Biochemist: The surface our minibinder covers on this Actinomycetota acyl-CoA thioesterase takes in an exposed strand edge, a neighboring helix and a largely hydrophobic patch.

The target sequence is: MRRPGLRAPRPHRRQGEHGMSYVHSERVRFGDLDANRHLNNVVFLRYFETARIAYLRELVPGHDPSNPQTDEYGVIFAECHINYRSPVRFDEQVDVGCSIGTVRRSSFRVQFEMRVDGRLVAEGYGVLVGFDYTSDSARQLPQELHDRLLQESGEGEQAAAGA

The starting binder is: GYSMTITNSRDALKYLARKFKEWEENGPSPEHQQARQQLELFAYMNRLHGGALFRHISRDLSPEDREVLERFLRSQ

Here is the predicted structure of the unmutated complex.
């Protein structure tokens, strides 16, 4: 058995807090800054990527974005809407909260809020589309994933429209 | 604060290809800074998916627009 390395645990929040189902945290590294000494706008997307992949793997543990050709739950990150509310600086901790928003037959939204010590620094959502990496084409979301996303999007998504 | 939307559609990429070509020909300008940021975010999203995003969308692009975007992607 290989000797494990010591690593500080990352704090995260559980579902239900502040309306977000999943929380992932990142410490801003010096290499993450732009020339103005603020967190680079692209790095916000990287933090969101890490958070949403971890979240999706909790929902469907078989999801493996590192092996997309065989991933039964393959999705592609097709759209991003992000509001940058406040600059983020070196050595701050960014808490990335995620939740599932609108779920459709072939796509869904992952909503996010990013906070530094409670201060909202970014918010928005990404659109993920079911995707077949063997043909590089969109497809319907696999049934298991679609069902789990509907369950995760909350109790009220059916109440006003169809119940 | 400010907002940004990255929509990875044929029409959006056609627009961005035109703006990058204008930037290549005429040099940097304030009018093209936002388009360049959108292209950088597109390039990140495309790398995230091993190039699959561009391969999927580029099927619908003209050969000229595809070549411009390929040049941008290689420069990143």
């Amino acid at each position: 058995m290989r000797r494990p390395g010591l690593r500080a645990p990352r704090p995260h929040r559980r579902q239900g807090e502040h309306g977000m189902s999943y929380v992932h945290s990142e410490r801003v590294r010096f290499g993450d800054l732009d020339a103005n000494r603020h967190l680079n706008n692209v790095v916000f997307l990287r933090y969101f990527e890490t958070a949403r992949i971890a979240y999706l793997r909790e929902l469907v543990p078989g999801h493996d974005p590192s092996n997309p050709q065989t991933d039964e739950y393959g999705v592609i990150f097709a759209e991003c809407h992000i509001n940058y509310r406040s600059p983020v600086r070196f050595d701050e901790q960014v808490d990335v909260g995620c939740s599932i928003g609108t779920v459709r037959r072939s796509s869904f939204r992952v909503q996010f809020e990013m906070r530094v010590d409670g201060r909202l620094v970014a918010e928005g959502y990404g659109v993920l589309v079911g995707f077949d990496y063997t043909s590089d084409s969109a497809r319907q979301l696999p049934q298991e994933l679609h069902d789990r996303l509907l369950q995760e999007s909350g109790e009220g998504e059916q109440a006003a429209a169809g119940a | 604060g400010y907002s940004m939307t990255i929509t990875n559609s044929r029409d959006a990429l056609k627009y961005l290809a035109r703006k990058f070509k204008e930037w290549e020909e005429n040099g940097p300008s304030p009018e093209h800074q936002q388009a360049r940021q959108q292209l950088e975010l597109f390039a990140y999203m495309n790398r995230l998916h091993g190039g699959a995003l561009f391969r999927h969308i580029s099927r619908d692009l003209s050969p000229e627009d595809r070549e411009v975007l390929e040049r941008f992607l290689r420069s990143q």

How do they fit together?

Structural biologist: All the structures and binding effects here are computed, not measured. The binder's N-terminal strand pairs with the target's edge from Ala78 to Tyr84. Its second helix lies against target Val42, Leu45, Glu49 and Phe77, and its third reaches target Ile76, Phe131 and Asp136.

Biochemist: What happens with N8L/H49K, in the strand and second helix?

Structural biologist: This round is expected to hurt. Binder Asn8 starts out hydrogen bonded to the backbone of target Ala78, and binder His49 to target Tyr133 and the Phe77 backbone. The variant cannot be placed reliably, so its contacts are unknown and neither replacement can be singled out.

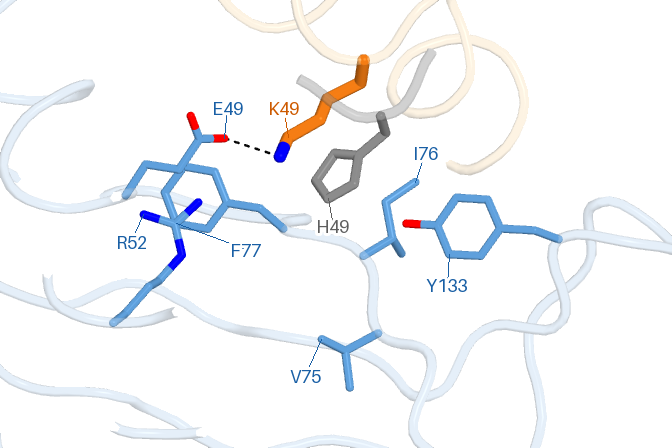
H49K is shown with the old side chain gray, the new one orange, and target residues including Ile76, Phe77 and Tyr133 blue. The close-ups each come from a single predicted structure, whose polar contacts are dashed; the description keeps to bonds found in a majority of the models.

Biochemist: And M45Y, in the second helix?

Structural biologist: That is expected to hurt badly. Binder Met45 nestles among target Leu45, Phe77, Ala78 and Glu79, while tyrosine yields no dependable arrangement. A rigid ring may not fit where a flexible chain does. The starting design remains the current lead.

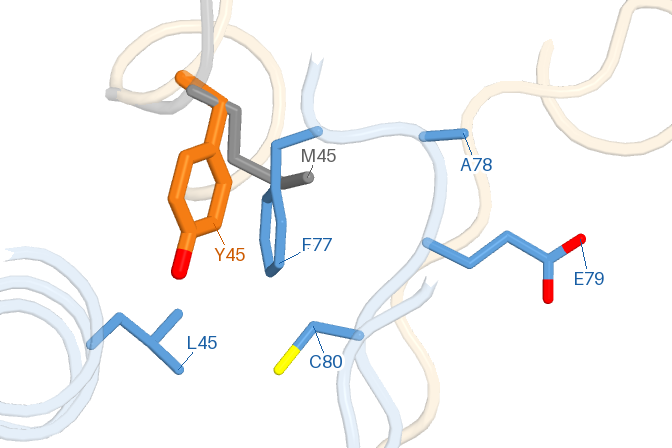
M45Y is shown beside target Leu45, Phe77, Ala78 and Glu79.

Biochemist: What about L48Q/H49Q, further along that helix?

Structural biologist: The pair is expected to help greatly and becomes the current lead. Binder Leu48 rests against target Glu49 and Phe77, whereas Gln48 hydrogen bonds to that glutamate, plausibly a better match for a charged neighbor. Binder Gln49 keeps the histidine's bond to the target Phe77 backbone but drops the one to Tyr133. Their separate contributions are unknown.

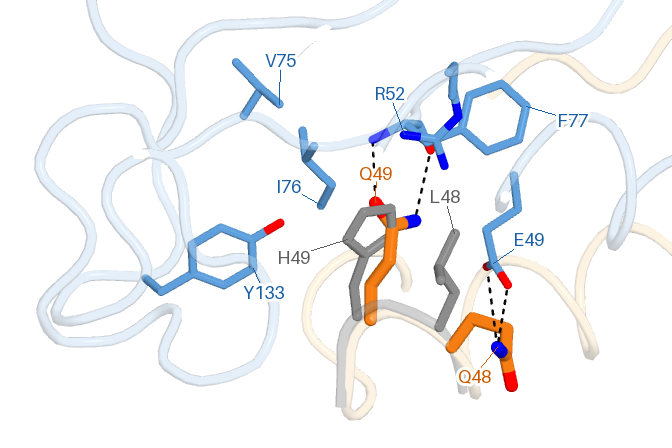
L48Q/H49Q is shown near target Glu49, Phe77 and Tyr133.

Biochemist: How does L53M fare in the third helix?

Structural biologist: It is expected to hurt and is set aside. Binder Leu53 touches target Ile76, and methionine keeps that contact while also reaching Ala78. The contacts don't explain the decline.

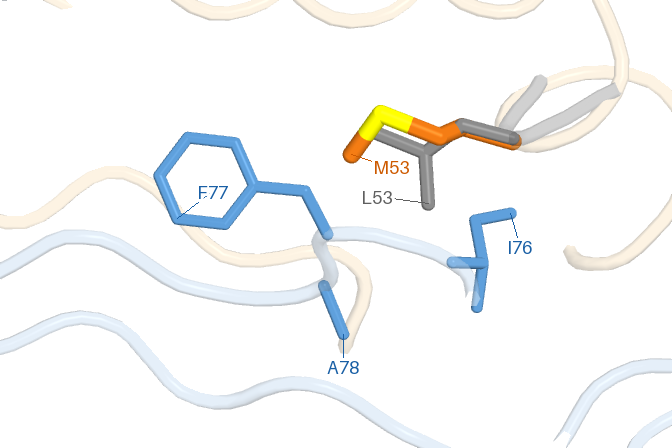
L53M is shown with target Ile76, Phe77 and Ala78.

Biochemist: What of Y2M/Q49M?

Structural biologist: Those are expected to hurt severely. In the binder's opening loop, Tyr2 hydrogen bonds to target Asn41, while binder Gln49 bonds to the target Phe77 backbone. Methionine side chains cannot donate such bonds, which may matter, but there is no trustworthy model of the new complex to inspect.

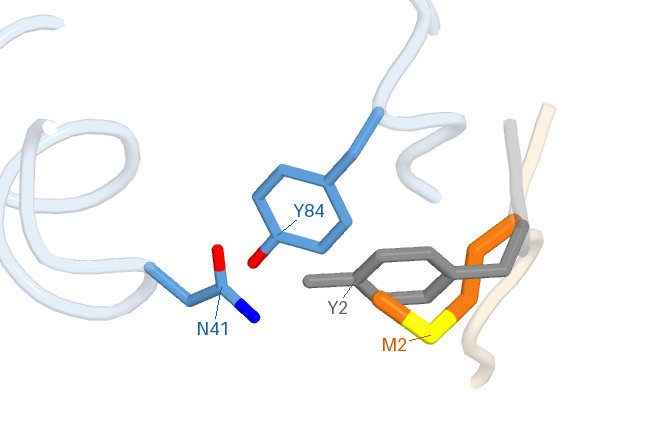
Y2M is shown beside target Asn41 and Tyr84.

Biochemist: And M4Y/Y44L, in the strand and second helix?

Structural biologist: This round is also expected to hurt a great deal. Binder Tyr4 keeps the methionine's backbone pairing with target Ile82 and adds contact with Tyr84. But binder Tyr44 spans target Val42, Leu45 and Arg46 and hydrogen bonds to Glu49, whereas leucine reaches only Val42. Binder Gln48 loses its hold on target Glu49 too. The losses along the target helix seem the likelier cause.

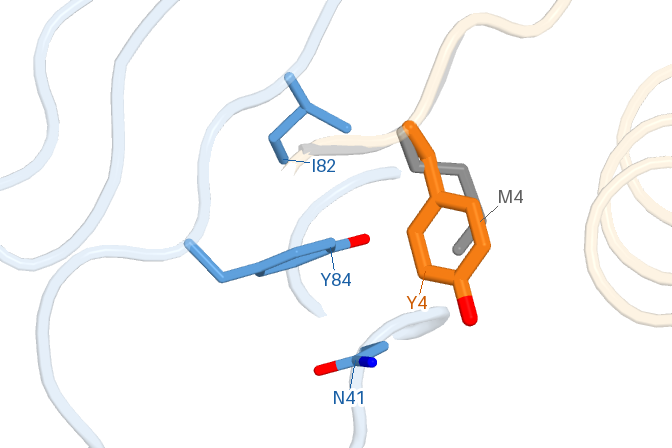
M4Y is shown with target Asn41, Ile82 and Tyr84.

Biochemist: What does M4R/Q49H do?

Structural biologist: It is expected to hurt heavily. Binder Arg4 loses the pairing with target Ile82 and finds no stable partner. Binder His49 keeps the glutamine's contacts and recovers the bond to target Tyr133, but that does not rescue the pair.

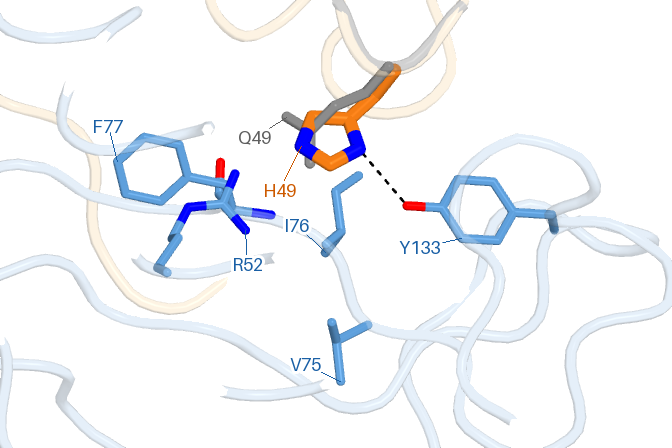
Q49H is shown near target Ile76, Phe77 and Tyr133.

Biochemist: How about Y2N/Y44I?

Structural biologist: Replacing both tyrosines is expected to hurt sharply. Binder Asn2 keeps the backbone bond to target Tyr84 but loses the packing there and the bond to Asn41. Binder Ile44, like leucine, touches only target Val42, suggesting that these shorter chains cannot span the helix. The current lead still carries just L48Q/H49Q.

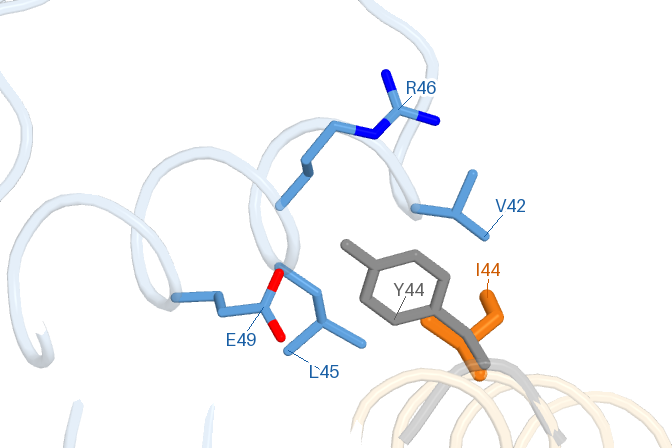
Y44I is shown against target Val42, Leu45, Arg46 and Glu49.

Biochemist: What comes of N8V, at the end of the strand?

Structural biologist: It is expected to help, and it is kept. In the current lead, binder Asn8 only grazes target Ala78 and Glu79. Val8 instead pairs with the backbone of target Cys80, and the strand slips by two residues: binder Met4 now pairs with target Tyr84, and binder Ile6 with target Ile82. Binder Ser9 meets target Glu79, while binder Tyr2 and Thr5 give up their respective bond to target Asn41 and packing against His81. Valine's preference for strands may favor this new register.

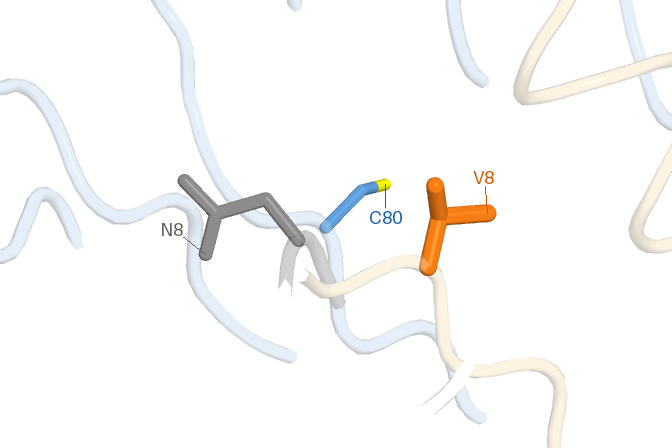
N8V is shown beside target Cys80, with the old binder laid onto the new pose.

Biochemist: What does M4Y do alone in that register?

Structural biologist: It is expected to make little difference, so methionine stays. Both residues pair with and lean against target Tyr84. Tyrosine adds a hydrogen bond to target Asn41 without evident benefit.

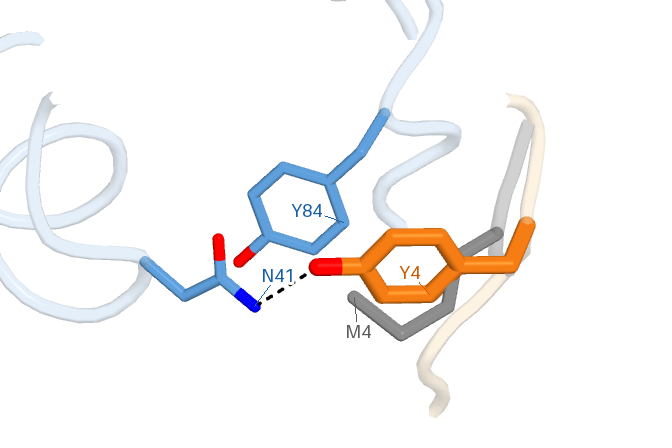
M4Y is shown near target Asn41 and Tyr84.

Biochemist: And M4Y/T7S/H56F, which also involves the third helix?

Structural biologist: Together they are expected to help, and all enter the current lead. Binder Tyr4 again bonds to target Asn41. Binder Ser7 adds a hydrogen bond to target His81, which threonine simply touches. Binder Phe56 keeps the histidine's contacts with target Ile76 and Phe131 and extends to Val129 and Ala138, a nonpolar patch that should suit its ring. Since M4Y alone changes little, the gain probably needs one or both of the others.

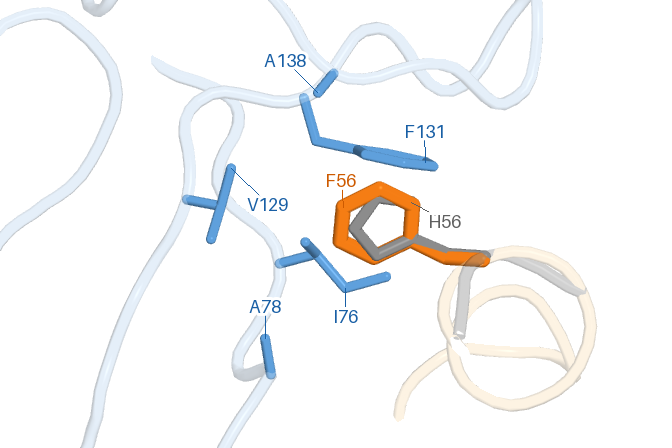
H56F is shown among target Ile76, Val129, Phe131 and Ala138.

Biochemist: What about S3P/I6L/K14R?

Structural biologist: Predicted binding stays about level, and the current lead stands. Binder Ser3 rests on target Arg85, which proline only skims. Binder Leu6 keeps the isoleucine's contacts, and position 14, in the first helix, has no lasting contact either way. Binder Tyr2 gains contact with target Tyr84, while binder Tyr4 loses its bond to target Asn41 and binder Thr5 its packing against target Asn83.

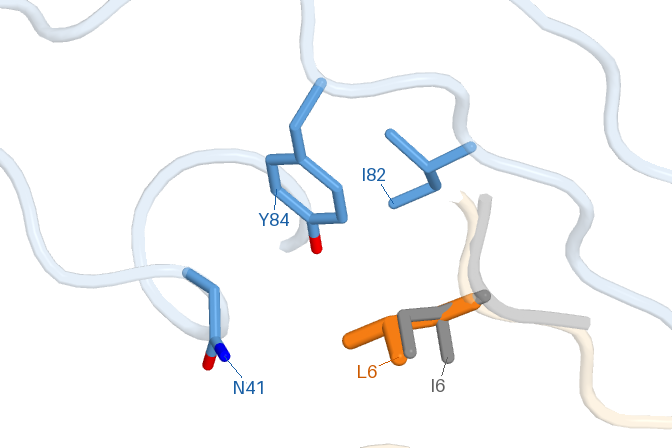
I6L is shown with target Asn41, Ile82 and Tyr84.

Biochemist: And I6L by itself?

Structural biologist: It is expected neither to help nor to hurt, and is not adopted. Either residue pairs with the backbone of target Ile82 and sits against Tyr84, so the branching seems unimportant here.

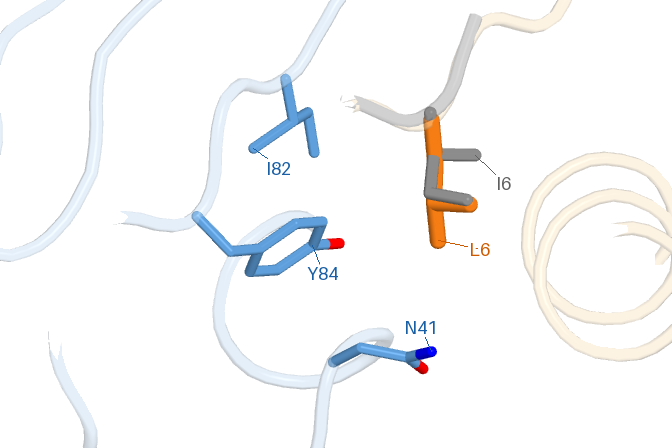
I6L alone is shown beside target Asn41, Ile82 and Tyr84.

Biochemist: How does I6N/S7T/L41V compare?

Structural biologist: That combination is expected to hurt. Binder Asn6 adds a hydrogen bond to target Tyr84, but binder Thr7 loses the one to target His81. In the second helix, binder Leu41 covers target Val42 and Leu45, whereas valine only brushes Leu45 and Tyr84. Binder Thr5, Met45 and Phe56 also lose some packing, so the fit may loosen broadly.

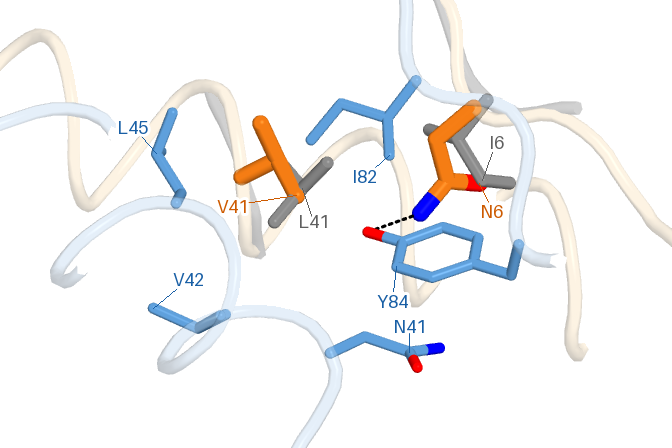
I6N/L41V is shown near target Val42, Leu45, Ile82 and Tyr84.

Biochemist: What about T5H/V8S, both in the strand?

Structural biologist: They are expected to hurt. Binder Thr5 hydrogen bonds to target Asn83, while histidine scarcely reaches Ile82. Binder Ser8 trades pairing with target Cys80 for a bond to the Ala78 backbone. Binder Tyr4 and Ile6 lose their backbone pairing, and binder Tyr2 takes over at target Asn41 and Tyr84. This looks like a drift toward the old register.

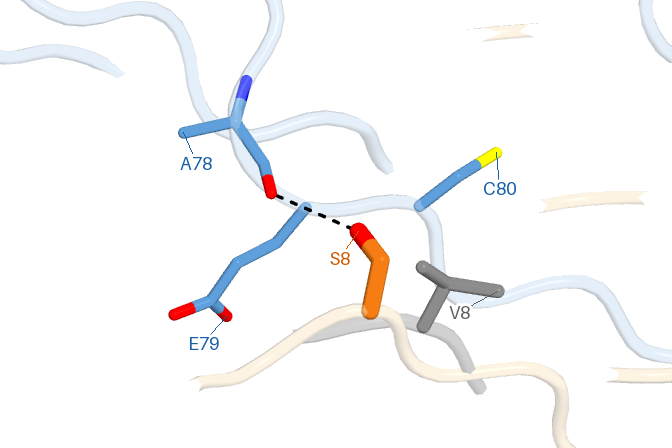
V8S is shown with target Ala78, Glu79 and Cys80.

Biochemist: And E40Q/P63E/V68A, in the second and fourth helices?

Structural biologist: No real change is expected, and they are not kept. Binder residue 40 just brushes target Val42 before and after, and binder positions 63 and 68 make no persistent target contact.

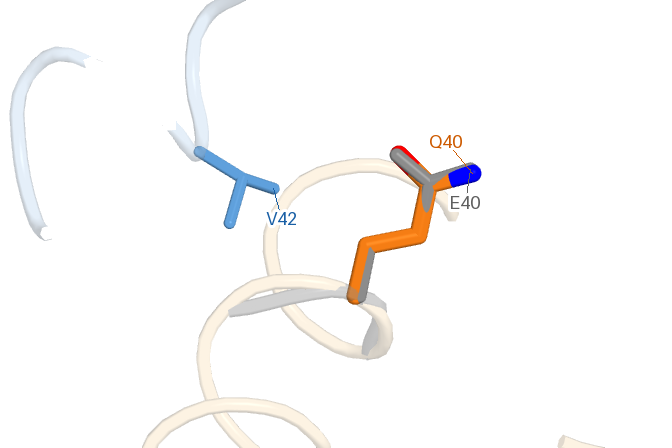
E40Q is shown beside target Val42.

Biochemist: Which design comes out best overall?

Structural biologist: The one carrying M4Y/T7S/N8V/L48Q/H49Q/H56F. It is predicted to bind far better than the start, with a confidently modelled interface.

Its sequence is: GYSYTISVSRDALKYLARKFKEWEENGPSPEHQQARQQLELFAYMNRQQGGALFRFISRDLSPEDREVLERFLRSQ

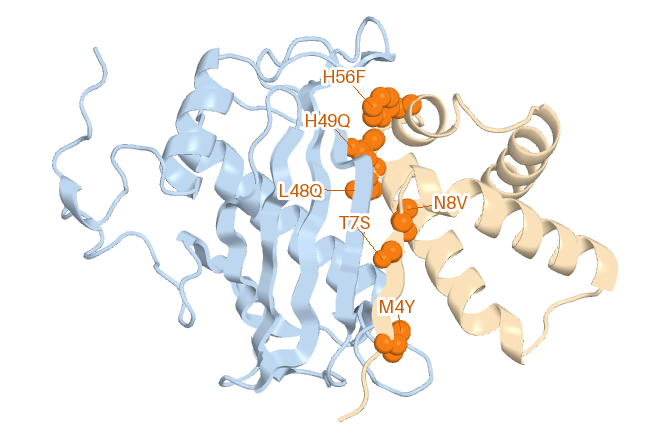
The whole final complex is shown with the target pale blue, the binder pale orange, and side chains that differ from the start as orange spheres.

Biochemist: So what does this target want from a binder?

Structural biologist: The predictions favor a strand whose positions 4, 6 and 8 pair with target Tyr84, Ile82 and Cys80. Valine suits 8, methionine or tyrosine serves at 4, and isoleucine or leucine at 6. Between them, the small hydroxyl residues Thr5 and Ser7 bond to target Asn83 and His81.

On the binder's helices, they favor Leu41 and flexible Met45 against target Leu45, Tyr44 and Gln48 bonding to target Glu49, and Gln49 bonding to the target Phe77 backbone. Binder Leu53 and Phe56 cover the hydrophobic patch around target Ile76, and binder Arg55 forms a salt bridge with target Asp136. Several of these preferences rest on grouped replacements, and Arg55 is never varied.

The predictions argue against tyrosine at binder position 45 and methionine at 53. Less certainly, they disfavor shorter aliphatic chains at 41 and 44, lysine or methionine at 49, and strand replacements that undo the backbone pairing.